# Shaping a nanobody against a QacR-type domain

A tyrosine, with its broad ring and polar tip, sits on a helix of the C-terminal domain of a QacR-type transcription regulator from Pelotomaculum. This domain is our target, and the binder is a 113-residue nanobody.

Target sequence: MFLYLEEQTFTEWWEQLDKIFSHCESVTEKLYAYGDFISGIERPLNSAEREFIGKVGTDSEAGKKFVAIVNKSFENIKKFISEGIASGECRNENLFELSFIISCFYSGLSRYSSYMMDKEASKVLYRKATTLLLHGISPRSGT

Starting nanobody: DVQLQASGGGSVQAGGSLRLSCVASQNILNLILMGWYRQVPGSQRERVALIAYEGPTLAGSVEGRFTISRDNAKNSIYLQMNNLKPEDSAVYYCRALDEESYWGQGTQVTVSS

Modelled complex:
Amino acid sequence: MFLYLEEQTFTEWWEQLDKIFSHCESVTEKLYAYGDFISGIERPLNSAEREFIGKVGTDSEAGKKFVAIVNKSFENIKKFISEGIASGECRNENLFELSFIISCFYSGLSRYSSYMMDKEASKVLYRKATTLLLHGISPRSGT
Amino acid sequence: DVQLQASGGGSVQAGGSLRLSCVASQNILNLILMGWYRQVPGSQRERVALIAYEGPTLAGSVEGRFTISRDNAKNSIYLQMNNLKPEDSAVYYCRALDEESYWGQGTQVTVSS
Repeated sequence: MFLYLEEQTFTEWWEQLDKIFSHCESVTEKLYAYGDFISGIERPLNSAEREFIGKVGTDSEAGKKFVAIVNKSFENIKKFISEGIASGECRNENLFELSFIISCFYSGLSRYSSYMMDKEASKVLYRKATTLLLHGISPRSGT
Repeated sequence: DVQLQASGGGSVQAGGSLRLSCVASQNILNLILMGWYRQVPGSQRERVALIAYEGPTLAGSVEGRFTISRDNAKNSIYLQMNNLKPEDSAVYYCRALDEESYWGQGTQVTVSS
């Protein structure tokens, strides 16, 4: 029952993240919290998902439901990035593109860090990665 | 259950310097971030600086006059405040975040003209 477990897993993760986010004072803090959360998850996001999609295809009913589950997570990221644009913490750029890039940034880290690093090194890497991301998406000095 | 003890406040003349310290009751590498906020009575709390790892600080720096740093061995963060101005007068609060939010008691900084 892959789709049921996958949907339940994402729902539980975002419930935990929303709880942490309720203690955050800014989108800057939410990004650090998000990166820290992703660095600590036990199951890499990508391998079972890719195998599943490879078997059923994106156009099947099962494939469409899987894409909908993943898109819900993307919408949650889009939501807090839009808050950062409104507050002036993030550059006022195309919300979809910015949120897509940020989502891919953490997904890419998650894909490889789980195989290549222990948890403590991974936590440090994700914090450094979030710092680099923030330098790239924050308003420039003098603008 | 993270306890934060801030210190280093005081009174200085404009142009002077102060160094604030904050000691955490646990290993600060277990925290998502730490930082400094300040508040003048009647105003909203303002972010001054955050630090999430050893190395460069992010967001909340004040015109390059302030620098945040961390010493993991001492479970401490520091705010070096240089070229202080009267408008920097406030209560400065140390902050930590894990799954919950923690604040220190605050330390008063007073800058006279």

All structures and outcomes here are computed, and none comes from a laboratory measurement. Each mutant is made from the best design so far, the current lead, and compared with it. Mutations are always in the nanobody, whose residues are numbered sequentially along the chain.

## 1. Y53F and E100D

Y53F removes a hydroxyl in CDR2, and E100D shortens an acid in CDR3. The starting design has no reliable placement on the target, so neither old residue has known contacts. The calculation disfavors the pair. The mutant is also unplaced, leaving no contacts to explain why.

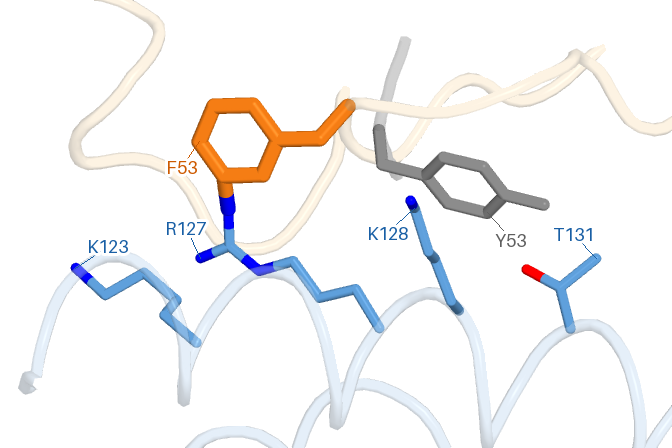
Y53F near target K123, R127, K128 and T131, with the old side chain gray, the new one orange and target residues blue. Here and below, any dashes link polar atoms that lie close in one sampled model; the discussion ignores those that don't recur across predictions.

## 2. L33A and A52S

L33A trims a CDR1 leucine, while A52S adds a hydroxyl in CDR2, again with no dependable contacts to start from. This mutant is a poorer predicted binder. Its position remains uncertain, and the starting design stays the current lead.

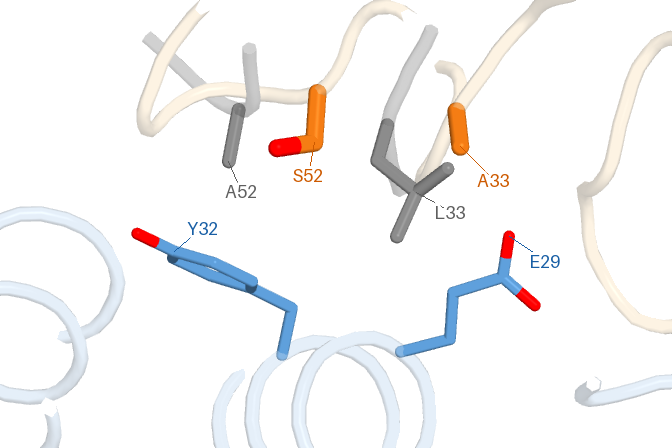
A52S and L33A with target E29 and Y32.

## 3. L29W

A large indole replaces a CDR1 leucine that has no established partner. The mutation is expected to help, and the mutant becomes the current lead. The nanobody now takes a definite position, with W29 against target E120 and V124. The ring probably supplies enough nonpolar contact to settle this arrangement.

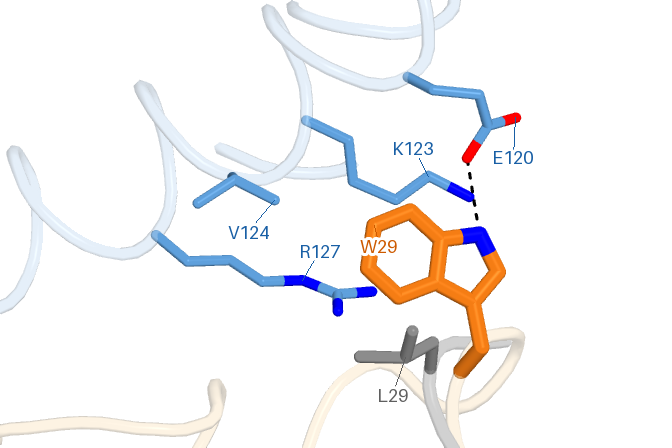
L29W beside target E120, K123, V124 and R127.

## 4. L50V, Y53D and S101R

In CDR2, L50 rests against target T28, and Y53 against target R127 and K128. In CDR3, S101 meets target H23. Mutating them to valine, aspartate and arginine gives a much poorer predicted binder, with no reliable placement. An acid beside two basic residues looks attractive on paper, but it may not replace a ring lying along their hydrocarbon stems. Any of the three mutations could be responsible.

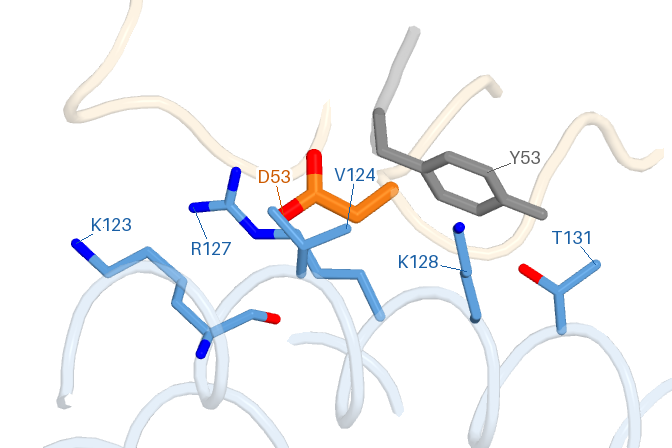
Y53D laid onto the earlier pose, near target K123, V124, R127, K128 and T131.

## 5. R95Q

R95 in CDR3 forms a salt bridge with target E29, hydrogen-bonds to the backbone of target H23 and lies against target E25. Substituting glutamine is expected to hurt badly. The model can no longer place the nanobody with confidence. Glutamine can donate hydrogen bonds but is shorter and neutral, so this acidic patch probably needs arginine's charge and reach.

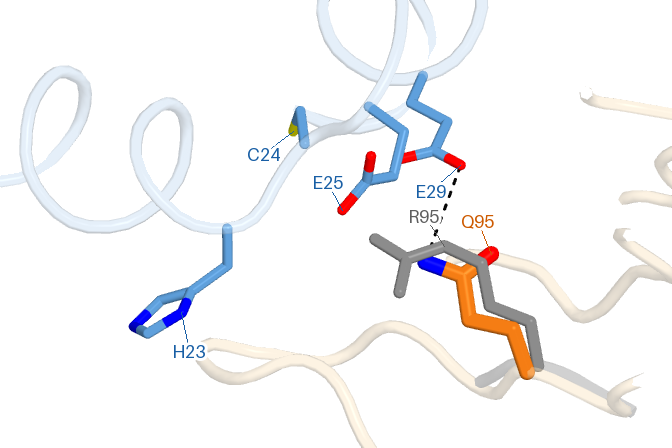
R95Q with target H23, C24, E25 and E29.

## 6. L33Y and D98M

L33Y enlarges a CDR1 residue that contacts target E29 and Y32. D98M removes a CDR3 charge that only grazes target I20. The calculation strongly disfavors the combination, and the defined pose disappears. Tyrosine may be too bulky at position 33, though the methionine's effect cannot be separated.

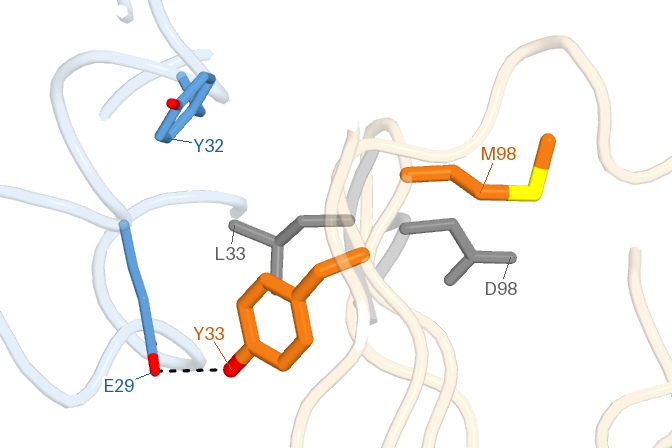
L33Y and D98M, shown with target E29 and Y32.

## 7. Y53K

Lysine replaces the CDR2 ring that lies along target R127 and K128. The result is a far poorer predicted binder, without a trustworthy placement. Lysine brings positive charge to a positive patch, which probably costs something. Since the aspartate-containing mutant also fared badly, loss of the ring may matter as well.

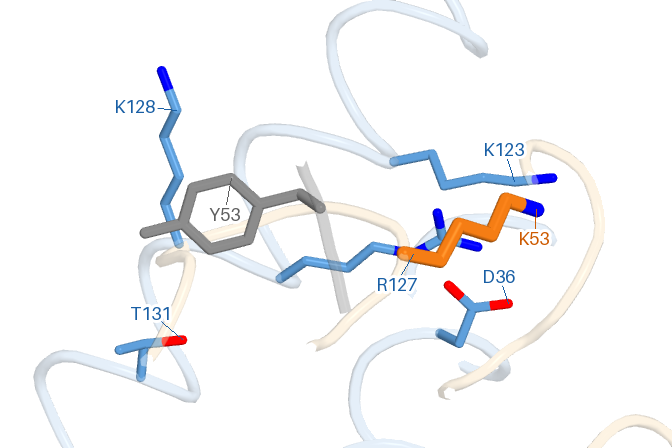
Y53K laid onto the earlier pose, with target D36, K123, R127, K128 and T131.

## 8. W29L, L33S and G55W

W29L restores leucine where tryptophan touches target E120 and V124. L33S puts a small polar residue where leucine meets target E29 and Y32. G55W adds a ring at a CDR2 position with no consistent contact. The calculation favors this mutant by a wide margin, and all three mutations enter the current lead.

The nanobody shifts. W55 lies against target T28, Y32, L134, H135 and S138, while S33 hydrogen-bonds to target E29 and the backbone of L29 bonds to target R127. Nanobody R47 gains a hydrogen bond to the backbone of target E25, L50 meets target E29, and Y53 reaches target Y32. In exchange, nanobody I32 leaves target Y32 and D36, and nanobody Y37 loses its bond to target E29.

Tryptophan suits a patch of aromatic, aliphatic and polar groups, and serine suits a nearby carboxylate. Both are plausible contributors, but neither is tested alone.

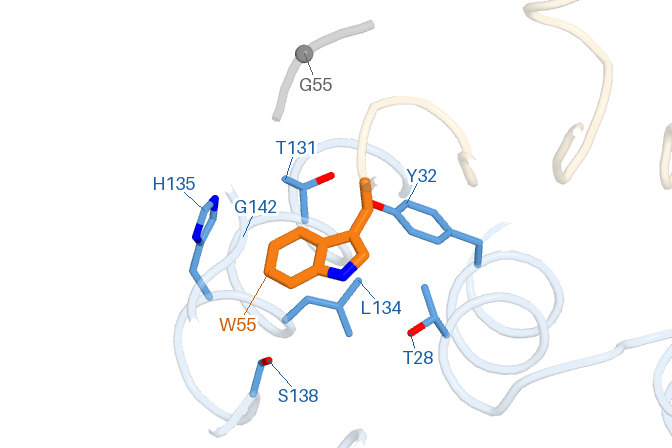
G55W with the old binder laid onto the new pose, among target T28, Y32, T131, L134, H135 and S138.

## 9. L29I, S33N and Y53F

Isoleucine replaces L29, whose backbone bonds to target R127. Asparagine replaces S33, the partner of target E29, and phenylalanine replaces Y53, which contacts target Y32 and R127. Conservative as they look, together they are expected to hurt severely. No dependable pose remains. Asparagine may not fit serine's bonding geometry, or the tyrosine hydroxyl may matter, but this mutant cannot tell us.

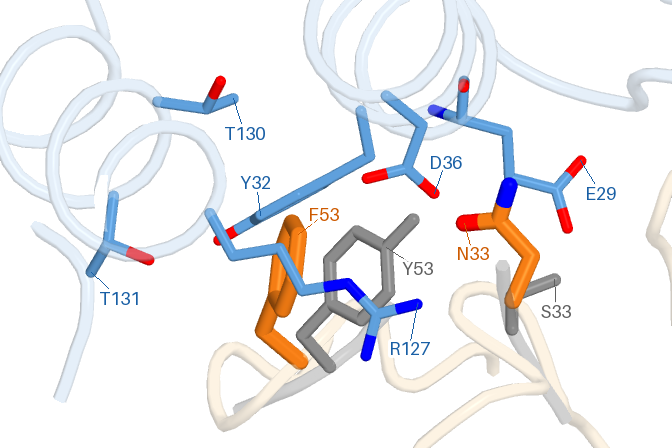
Y53F and S33N laid onto the earlier pose, near target E29, Y32, D36, R127 and T131.

## 10. W55G and E100G

Glycine replaces both W55, which spans the target patch around Y32, L134 and H135, and E100, which rests on target H23. This is a much poorer predicted binder. The pose moves, G55 finds no lasting partner, G100 only brushes target H23, and nanobody R95 slips off target E25. Losing the indole's broad contact is the likeliest cause, although a second glycine may also loosen CDR3.

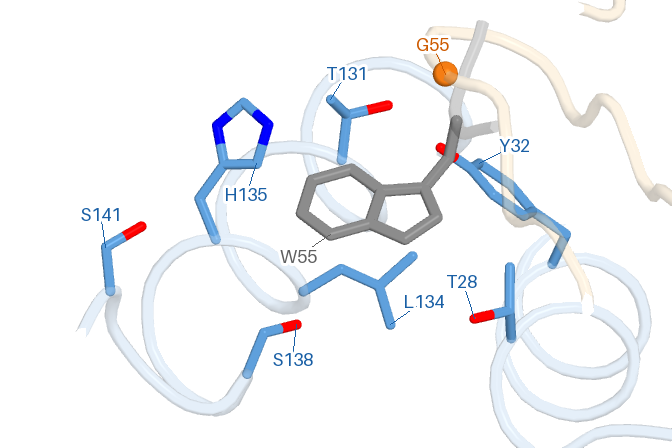
W55G with target T28, Y32, T131, L134, H135 and S138.

## 11. T57E and S101T

T57E lengthens and charges a CDR2 residue with no regular contact. S101T adds a methyl to a CDR3 residue that skims target H23. The mutant is a better predicted binder and takes over as the current lead.

E57 rests against target T28 and hydrogen-bonds to it, and T101 makes a backbone hydrogen bond with target H23. Glutamate probably supplies reach, while threonine may steady the loop. Together they seem to outweigh E57's closeness to the like-charged target E89 and the loss of nanobody R95's contact with target E25.

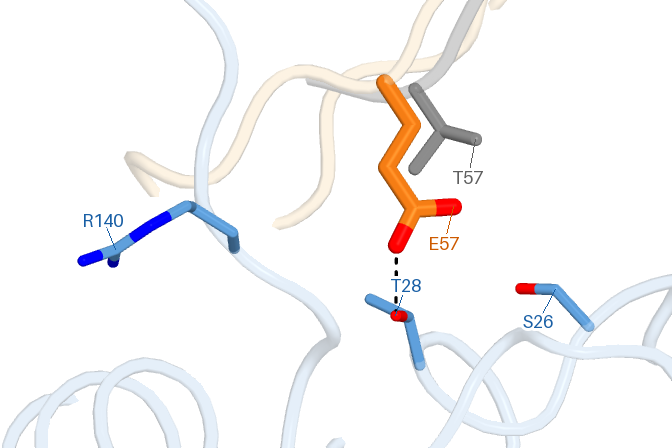
T57E near target S26, T28 and R140.

## 12. E99P

Proline replaces a CDR3 glutamate that leans on target I20. Predicted binding is essentially unchanged, and the current lead keeps E99. P99 still touches target I20, though nanobody T101 loses its backbone bond to target H23. The I20 contact apparently needs only some hydrocarbon surface, which both residues offer.

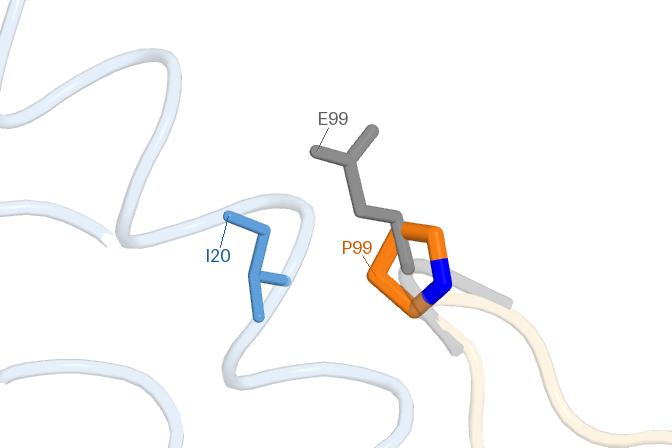
E99P beside target I20.

## 13. L58Y

L58Y places an aromatic ring at a CDR2 position that has no persistent target contact. The calculation shows no real preference, so leucine stays. Y58 finds no steady partner either, which probably explains why the added surface earns nothing.

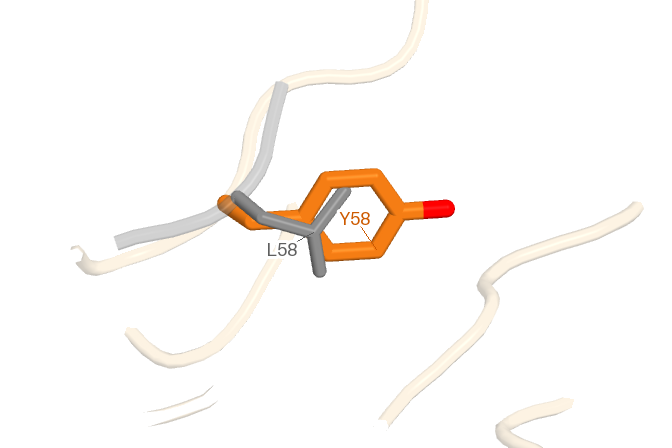
L58Y, with no target residue close enough to be drawn.

## 14. S33I, A52Q and Y53N

S33I removes the hydroxyl that bonds to target E29. A52Q enlarges a residue touching target Y32, and Y53N removes the ring that contacts target Y32, R127 and K128. The set is heavily disfavored by the calculation.

I33 touches target E29 and Y32 without the hydrogen bond, and Q52 stays against target Y32. N53 makes only glancing contact with target R127, K128 and T131. Neighbors rearrange too: nanobody W55 trades target T28 for T131, and nanobody L50 leaves target E29. The lost bond and ring are likely costs, but their shares are unknown.

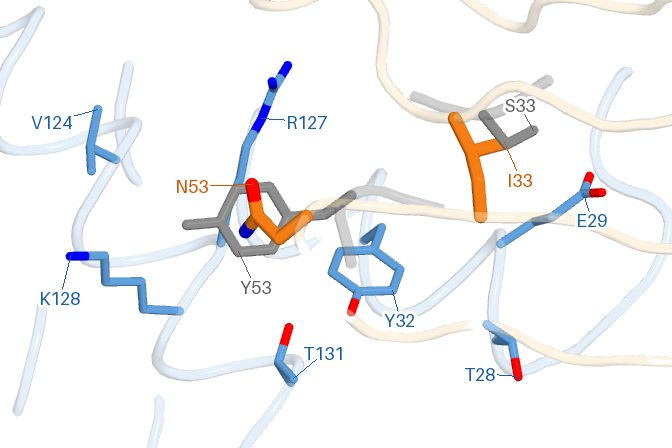
Y53N and S33I with target T28, E29, Y32, R127, K128 and T131.

## 15. L29I

This mutation moves the side-chain branch of the CDR1 residue whose backbone bonds to target R127. It is expected neither to help nor to hurt, and L29 is retained. I29 makes the same bond, presumably because either residue presents the same main chain. That points toward S33N or Y53F as the trouble in mutant 9.

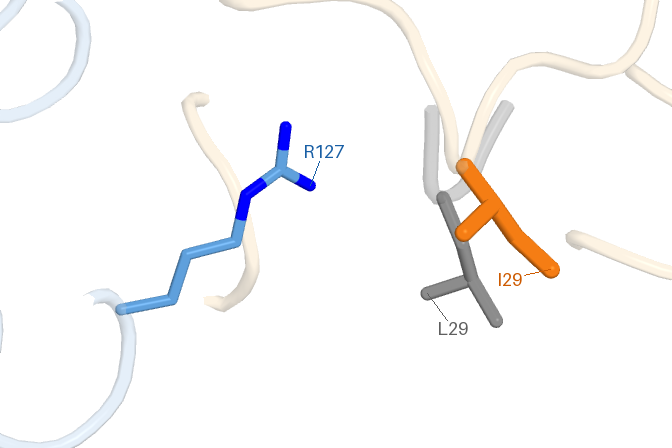
L29I next to target R127.

## 16. N30M and L97P

Methionine replaces N30 in CDR1, which lightly touches target K123 and R127. Proline replaces L97 in CDR3, which fits against target H23, C24 and E29. A far poorer predicted binder results.

M30 just reaches target K123, and P97 keeps only target H23. Nanobody E100 loses its contact with that histidine, and new interactions, including a salt bridge from nanobody R95 to target E25, do not compensate. Proline probably covers too little surface and reshapes the loop, though N30M may contribute.

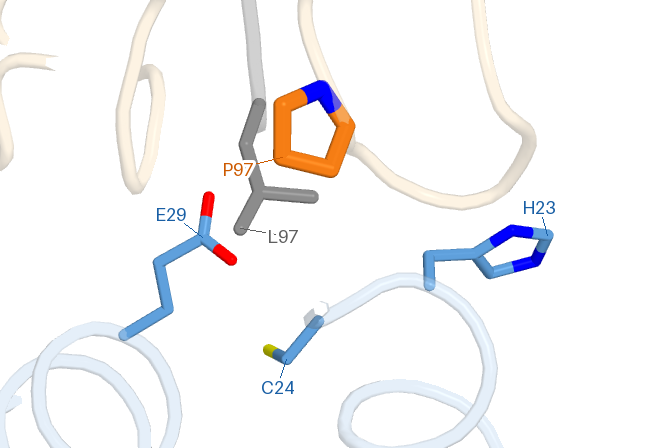
L97P with target H23, C24 and E29.

## 17. Y53R and L97Y

Arginine replaces Y53, which lies against target Y32, R127 and K128. Tyrosine replaces L97, which contacts target H23, C24 and E29. The pair is expected to hurt greatly, and neither mutation is kept.

R53 still meets target Y32 but puts positive charge near target R127. Nanobody L29 and L31 lose their backbone bonds to that arginine, while nanobody N30 gains one. Y97 retains only target C24. Charge repulsion and a poorly fitting ring are both plausible causes.

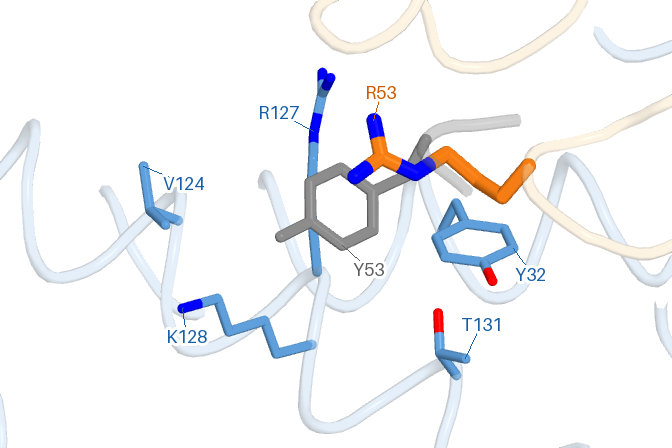
Y53R near target Y32, V124, R127, K128 and T131.

## What the predictions favor

The best design is mutant 11, which differs from the start by L33S, G55W, T57E and S101T. It is a far better predicted binder than the starting nanobody, although its modelled interface is only moderately confident.

Final nanobody: DVQLQASGGGSVQAGGSLRLSCVASQNILNLISMGWYRQVPGSQRERVALIAYEWPELAGSVEGRFTISRDNAKNSIYLQMNNLKPEDSAVYYCRALDEETYWGQGTQVTVSS

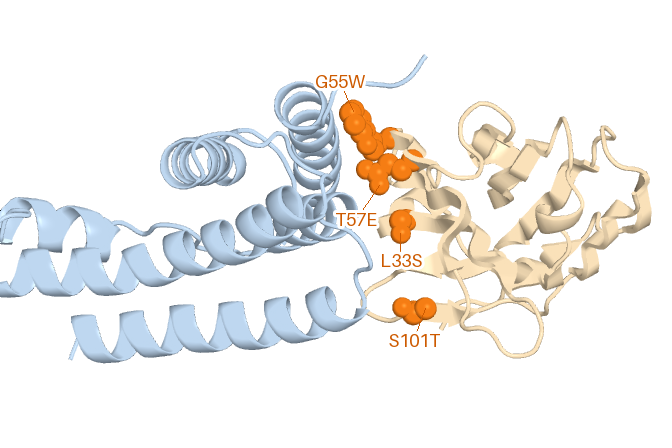
The whole final complex, with the target pale blue, the binder pale orange and side chains that differ from the start as orange spheres.

The predictions favor aromatic rings around target Y32: tryptophan at nanobody position 55, extending to target L134 and H135, and tyrosine at 53, extending to target R127 and K128. At target E29 they favor a long positive side chain at nanobody position 95, a small hydrogen-bond donor at 33 and leucine at 97. Glutamate at 57 and threonine at 101, favored as a pair, add hydrogen bonds to target T28 and H23. The backbones of nanobody residues 29 and 31 hold target R127.

Single mutations argue against neutralizing nanobody R95 or putting lysine at 53. Combined mutations also caution against any other replacement tried at 53, stripping the ring from 55, enlarging 33, or placing proline or tyrosine at 97. Positions 29, 58 and 99 accept some substitution, with no predicted gain over the final design.